# Side-chain changes in a minibinder against a DinB family protein

This site asks a binder to cover an oily surface while accommodating the positive charges around it. The target, a DinB family protein from Chitinophagaceae, presents leucines and phenylalanines on its helices, a largely nonpolar stretch of strands, and arginines on nearby loops. The starting binder has 69 residues, forming three helices with an acidic loop between the second and third. All structures and binding outcomes here come from computation, not measurement.

Target sequence: MNKQQIISRLQKNHHDFADYIRSLREEDFLFTTDNKWTAGQQAEHILRAIKPVKLAFTLPKFFLKLFFGKANRPSRTYEQLLDRYKEKLAAGGRASGRFIPQPVAFNAKEKICNEILLVNDALCKKVNSCAEEELESYILPHPLLGKLTLREMLYFNILHVEHHRNSVAMLLHRTALA

Starting binder: DDEAALRAALSSIPSPDQALEFAEEWGDIFREYIDNDDDDEDDWDDDDEDRFMRRFALFMRLVEEERQQ

Computed backbone of the complex, before any changes:
Amino acid sequence: MNKQQIISRLQKNHHDFADYIRSLREEDFLFTTDNKWTAGQQAEHILRAIKPVKLAFTLPKFFLKLFFGKANRPSRTYEQLLDRYKEKLAAGGRASGRFIPQPVAFNAKEKICNEILLVNDALCKKVNSCAEEELESYILPHPLLGKLTLREMLYFNILHVEHHRNSVAMLLHRTALA
Amino acid sequence: DDEAALRAALSSIPSPDQALEFAEEWGDIFREYIDNDDDDEDDWDDDDEDRFMRRFALFMRLVEEERQQ
Repeated sequence: MNKQQIISRLQKNHHDFADYIRSLREEDFLFTTDNKWTAGQQAEHILRAIKPVKLAFTLPKFFLKLFFGKANRPSRTYEQLLDRYKEKLAAGGRASGRFIPQPVAFNAKEKICNEILLVNDALCKKVNSCAEEELESYILPHPLLGKLTLREMLYFNILHVEHHRNSVAMLLHRTALA
Repeated sequence: DDEAALRAALSSIPSPDQALEFAEEWGDIFREYIDNDDDDEDDWDDDDEDRFMRRFALFMRLVEEERQQ
């Protein structure tokens, strides 16, 4: 995907997620079983995941190079990265540390959804300012996927929010939890 | 040399709070990356990890100095 396609997919998937979370009644927003995250916790998790990526794109690229170096391989395709993510999850990969969400009250639903969209919009504006070459040249570490190019990290944000939207839908069908 | 580059990096950030946010967020992310100890196909080697750890530790010290005035 080029950067314009990436921006389009980031906007679509984060809006779809926020709209889905906003549509939930209180009992569904707070529902959980088998120690799974609530819908509110999954929204908080998405917010915690996108904030550091938006911050990294806000910083000068020399800053990223100073800490993380430069890429020495081309980006995977979106499909290759998605397959690798699924492989890591099947192997028992899970969120840890700062990505484990705290409980979220129902009255925080609108605030969390608004923050997700504000952070994602700011990220998309910074991506639009990047040259296509910069998306291939710099890297960020990912705790599960390892060293990613900036393009691959953006692919992750697209697939990750869709994954968690689907996880909320499966939780609330309740048949997937039996 | 690293200190001069890191002071320039710190000066390029709009606020001390943003510098601290970067240090906390990306320090935790990198720590989790190392803790996963995965035999991954990525090309991050021991020299890259040593460079990150050294520079990050020095950056955290400089951020703390700036916040203390």

Each variant is made from, and compared with, the parent sequence, meaning the best design so far.

1. D48E, in the binder's third helix, ranks better than the starting design. Asp48 forms a salt bridge with target Lys147, whereas the longer Glu48 holds no lasting contact in this model, so the local contacts do not explain the gain. Elsewhere, binder Ser12 meets target Phe62, binder Ile29 reaches target Pro143, and binder Phe22 trades target Phe68 for Leu64, suggesting a small adjustment across the interface. The change enters the parent sequence.

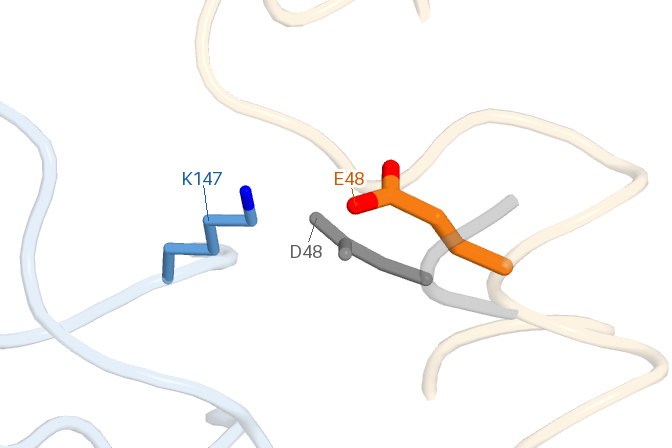
D48E beside target Lys147, with the old side chain in gray, the new one in orange and the target in blue. Dashes in these pictures mark polar contacts in a single prediction; the text goes by what most predictions agree on, which may be fewer bonds.

2. D38E, in the acidic loop, leaves predicted affinity about the same. Both aspartate and glutamate pair with target Lys88, so this salt bridge seems to tolerate the extra methylene group without profiting from it. The parent sequence keeps Asp38.

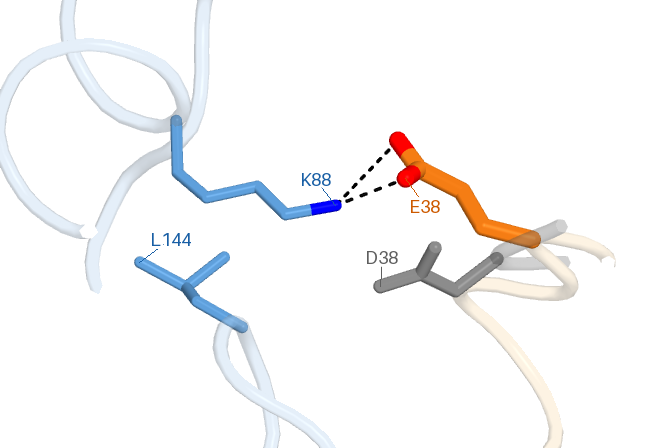
D38E with target Lys88 and Leu144.

3. D28N, in the second helix, ranks level with the parent sequence. Asp28 lies against target Arg98 and pairs with its charge, while the neutral Asn28 has no persistent partner. Binder Trp26 meanwhile picks up target Val53. Either the salt bridge contributes little or the new packing offsets its loss. Asp28 stays.

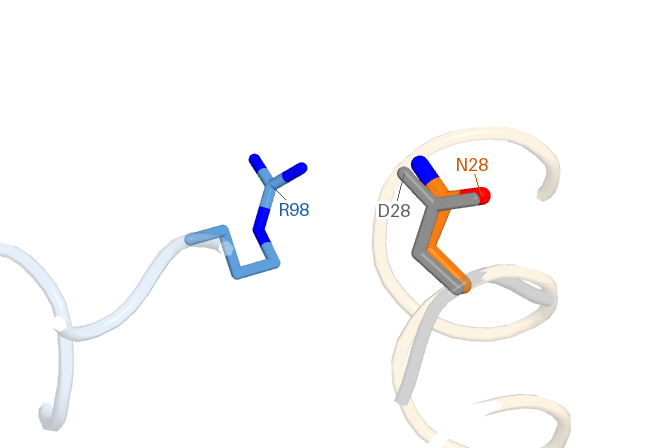
D28N near target Arg98.

4. With E25Q, also in the second helix, predicted affinity holds steady. Glutamine keeps the contact with target Pro52 and rests against target Arg98 in place of the salt bridge, while binder Asp28 stops packing against that arginine. The charge at position 25 appears dispensable, but the change is not adopted.

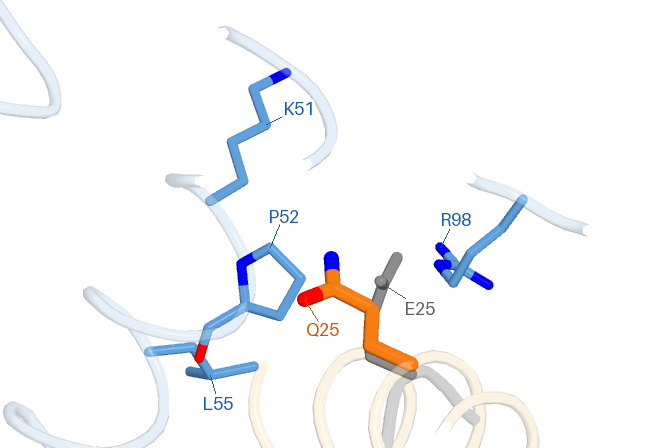
E25Q among target Lys51, Pro52, Leu55 and Arg98.

5. D28E and F30W, made together in the second helix, produce no clear shift in rank. Glu28 still touches target Arg98 but lacks the salt bridge. Trp30 covers target Phe68 and Pro141 just as Phe30 does, which suggests room for a larger aromatic ring, although neither change is tested alone. Both are set aside.

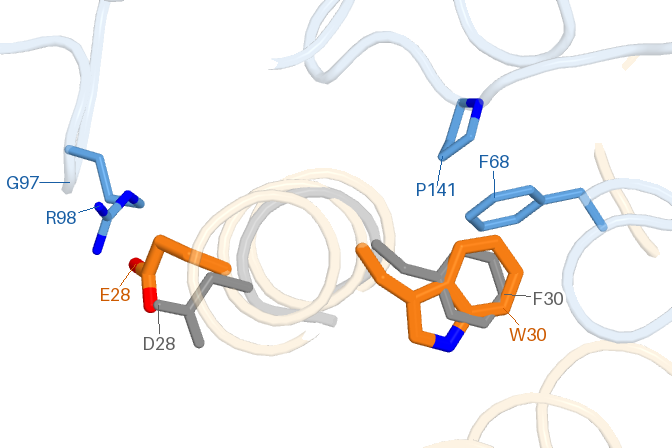
F30W and D28E with target Phe68, Gly97, Arg98 and Pro141.

6. The D28Q variant ranks about the same as the parent sequence. Glutamine lies along target Arg98 without pairing charges, and binder Trp26 again gains target Val53. Asparagine, glutamate and glutamine have each given up this salt bridge at no evident cost, so it is probably a minor contributor. Asp28 is retained.

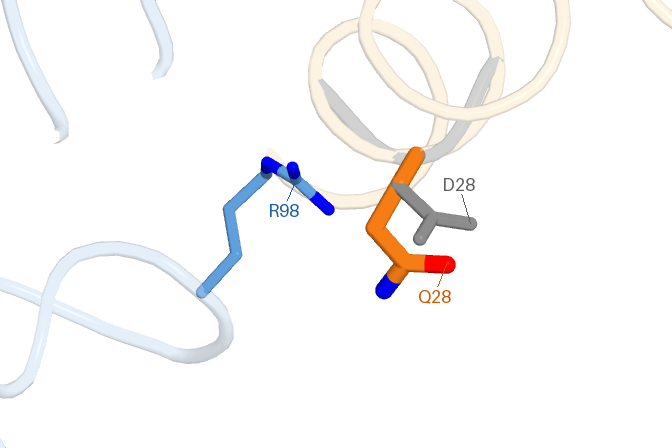
D28Q beside target Arg98.

7. A5S, in the first helix, has no appreciable effect on predicted affinity. Alanine and serine both merely graze target Leu66, whose hydrocarbon side chain offers a hydroxyl no hydrogen bond. The parent sequence keeps Ala5.

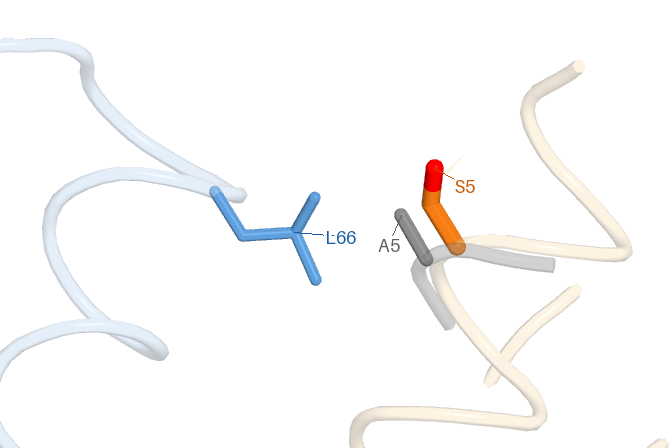
A5S next to target Leu66.

8. Y33T, in the second helix, raises predicted affinity. Tyr33 sits against target Pro141 and Gly146, and the much smaller threonine keeps both while adding target His142. Binder Asp42 gains a backbone-to-backbone hydrogen bond with target Lys147, so a compact residue may let this region settle closer to the target's strands. Farther away, binder Ala5 engages target Leu66, binder Ser12 leaves target Phe62, and binder Phe22 regains target Phe68 while releasing Leu55 and Leu64. Thr33 joins Glu48 in the parent sequence.

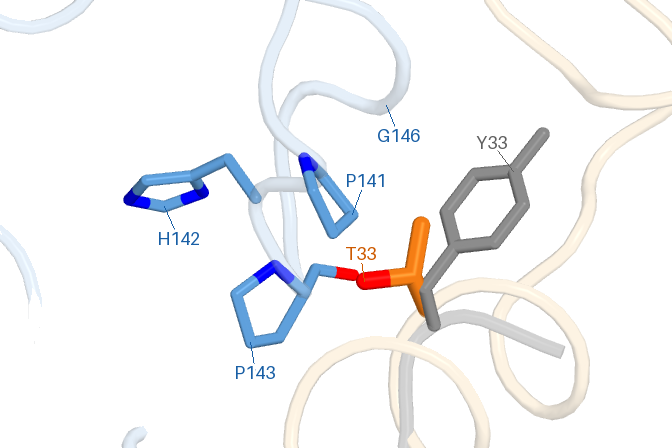
Y33T with target Pro141, His142, Pro143 and Gly146.

9. Combining I13V, in the loop after the first helix, with F56M, in the third helix, gives a variant that ranks better. Val13 preserves isoleucine's contacts with target Leu59 and Phe63. Met56 settles against target Phe67, which Phe56 only brushes in the parent sequence, and binder Ser12 takes over from Ala9 on target Phe62. A flexible methionine may fit this aromatic surface better than a rigid ring, but the gain cannot be assigned to either change alone. Both are carried forward.

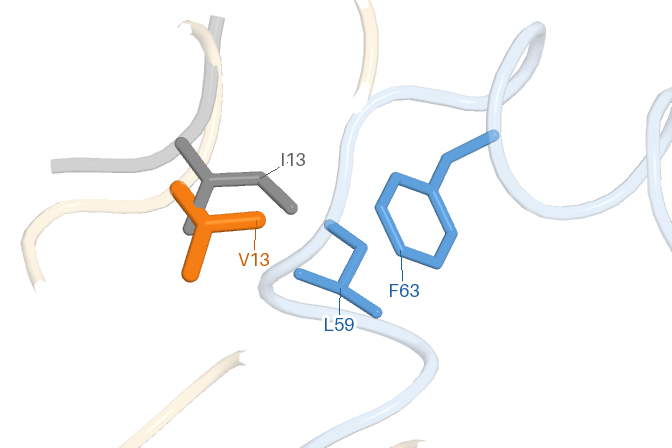
I13V beside target Leu59 and Phe63.

10. E25Q, now made in the updated parent sequence, again leaves the ranking essentially unmoved. Gln25 maintains the packing with target Pro52 and Arg98 but loses the salt bridge, and binder Asp28 no longer rests on the arginine. The same result in two backgrounds supports the inference that this charge is optional. Glu25 remains.

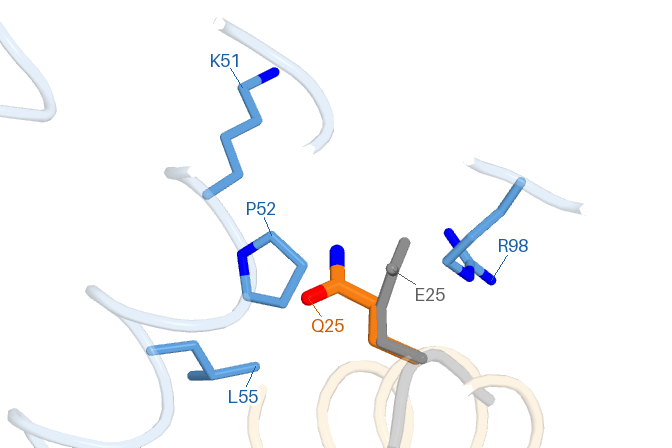
E25Q with target Lys51, Pro52, Leu55 and Arg98.

11. When E32L in the second helix is paired with W44F in the acidic loop, predicted affinity is about unchanged. Leu32 keeps target Pro143 and exchanges a hydrogen bond to target Ser96 for packing against Ser96 and Phe99. Phe44 retains target Ile139, Pro141 and Lys147, but loses Gly146 and tryptophan's hydrogen bond to the backbone of target Phe68. The changes may each be neutral or may cancel out, and neither is kept.

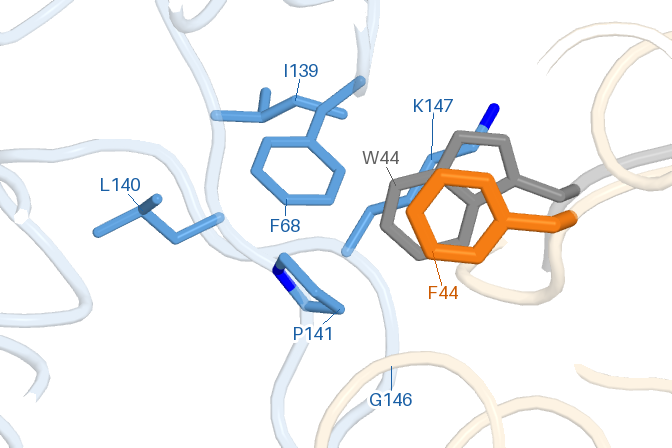
W44F among target Phe68, Ile139, Leu140, Pro141, Gly146 and Lys147.

12. F30I, in the second helix, makes predicted affinity fall sharply. Isoleucine still touches target Phe68 and Pro141, but binder Glu32 loses target Pro143, and binder Trp44 loses its hydrogen bond to the target's Phe68 backbone. Since the variant containing Trp30 holds its rank, a plausible reading is that a broad aromatic ring fills this space and supports its neighbors in a way that a shorter, branched chain cannot. Touching the same partners need not mean fitting equally well. Phe30 stays.

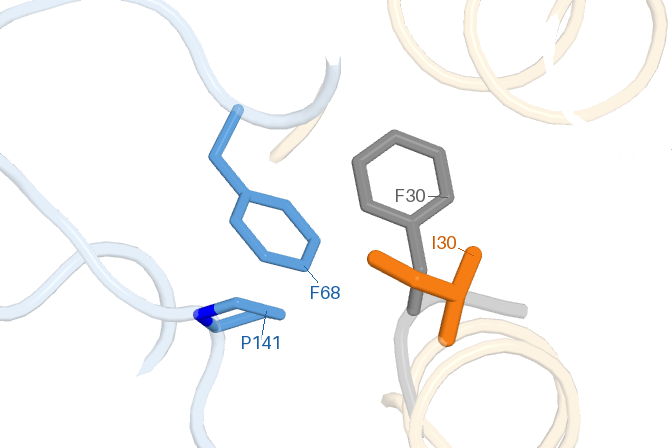
F30I with target Phe68 and Pro141.

13. D37V, in the acidic loop, ranks on a par with the parent sequence. Asp37 has no stable partner, whereas valine meets target Gly146. Binder Trp26 also gains target Val53, and binder Asp43 gains a backbone hydrogen bond to target Lys147. These added contacts bring no clear benefit, and the change is dropped.

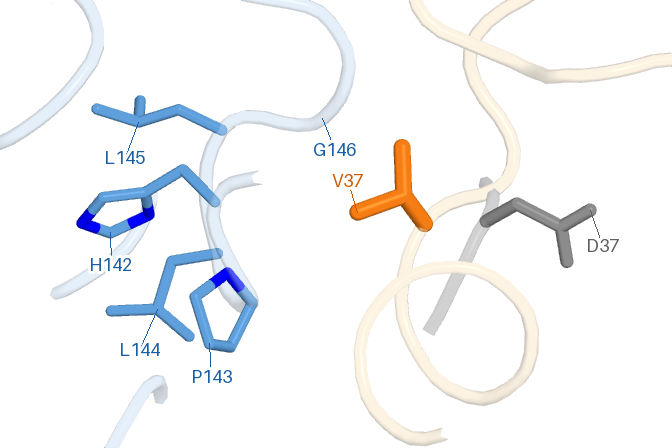
D37V alongside target His142, Pro143, Leu144, Leu145 and Gly146.

14. D42T, in the same loop, makes little difference to predicted affinity. Threonine gives up salt bridges to target Arg73, Arg76 and Arg84, rests against target Gly146, and preserves the backbone hydrogen bond with target Lys147. The salt bridges may be worth less than they look, because charged groups must shed water to pair. Asp42 is kept.

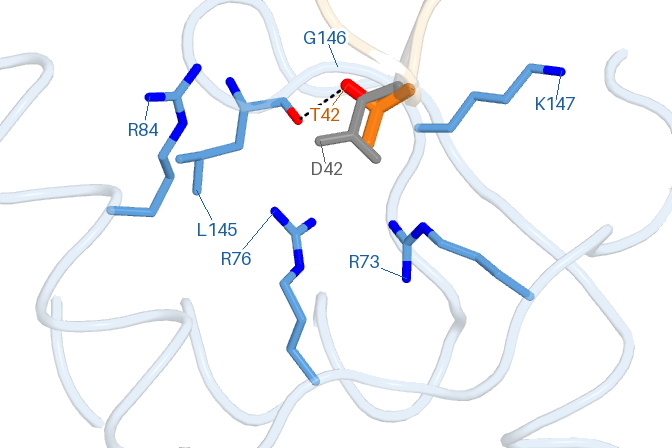
D42T with target Arg73, Arg76, Arg84, Leu145, Gly146 and Lys147.

15. A5E in the first helix, together with D43G in the acidic loop, ranks much like the parent sequence. Glu5 contacts target Leu66 as alanine does, and position 43 only skims target Lys147 with either residue. Binder Trp44 loses its hydrogen bond to the target's Phe68 backbone here too, so that loss alone is unlikely to explain the fall with F30I. Neither change is adopted.

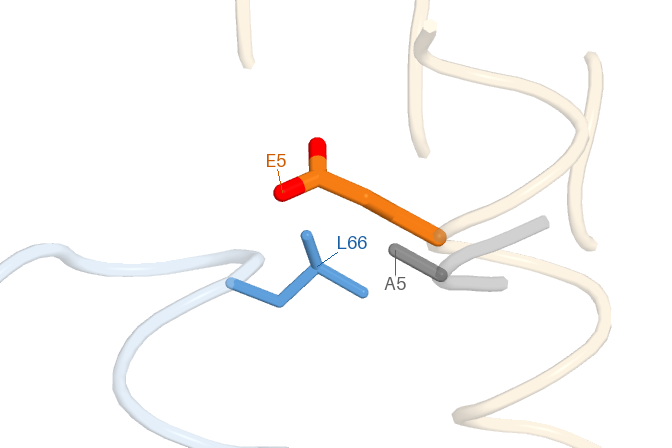
A5E next to target Leu66.

The best design is variant 9, which carries I13V, Y33T, D48E and F56M. It ranks far better than the starting binder, and its interface is predicted with confidence. In its model, binder Thr33 hydrogen-bonds to the backbone of target His142, and binder Glu48 forms the salt bridge with target Lys147 that is absent in variant 1.

Final binder: DDEAALRAALSSVPSPDQALEFAEEWGDIFRETIDNDDDDEDDWDDDEEDRFMRRMALFMRLVEEERQQ

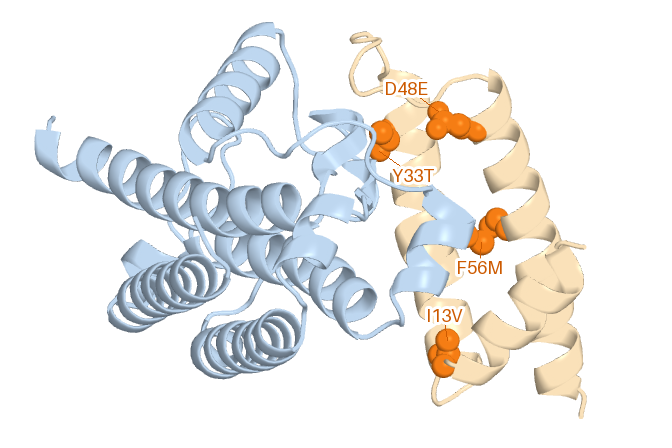
The final complex, with the target in pale blue, the binder in pale orange and the side chains that differ from the start as orange spheres.

For this target, the predictions favor a nonpolar face centered on the binder's second helix. Binder Phe22, Trp26, Ile29 and Phe30 span the surface from target Pro52 and the helical phenylalanines to Pro141, with binder Trp44 covering the strands. Binder Val13, Phe52, Met56 and Phe59 extend the packing over target Leu59, Phe63 and Phe67. Several of these positions are never varied, so their importance is inferred from contacts alone.

Among the tested positions, the predictions favor an aromatic ring at 30, a compact threonine over tyrosine at 33, glutamate over aspartate at 48, and valine at 13 together with methionine at 56. Acids at 25, 28 and 42 complement the target's arginines, yet each can be neutralized individually with little predicted effect. The clearest thing to avoid is trading the ring at position 30 for a branched aliphatic side chain such as isoleucine. Overall, predicted affinity here appears to depend more on side-chain fit than on any single salt bridge.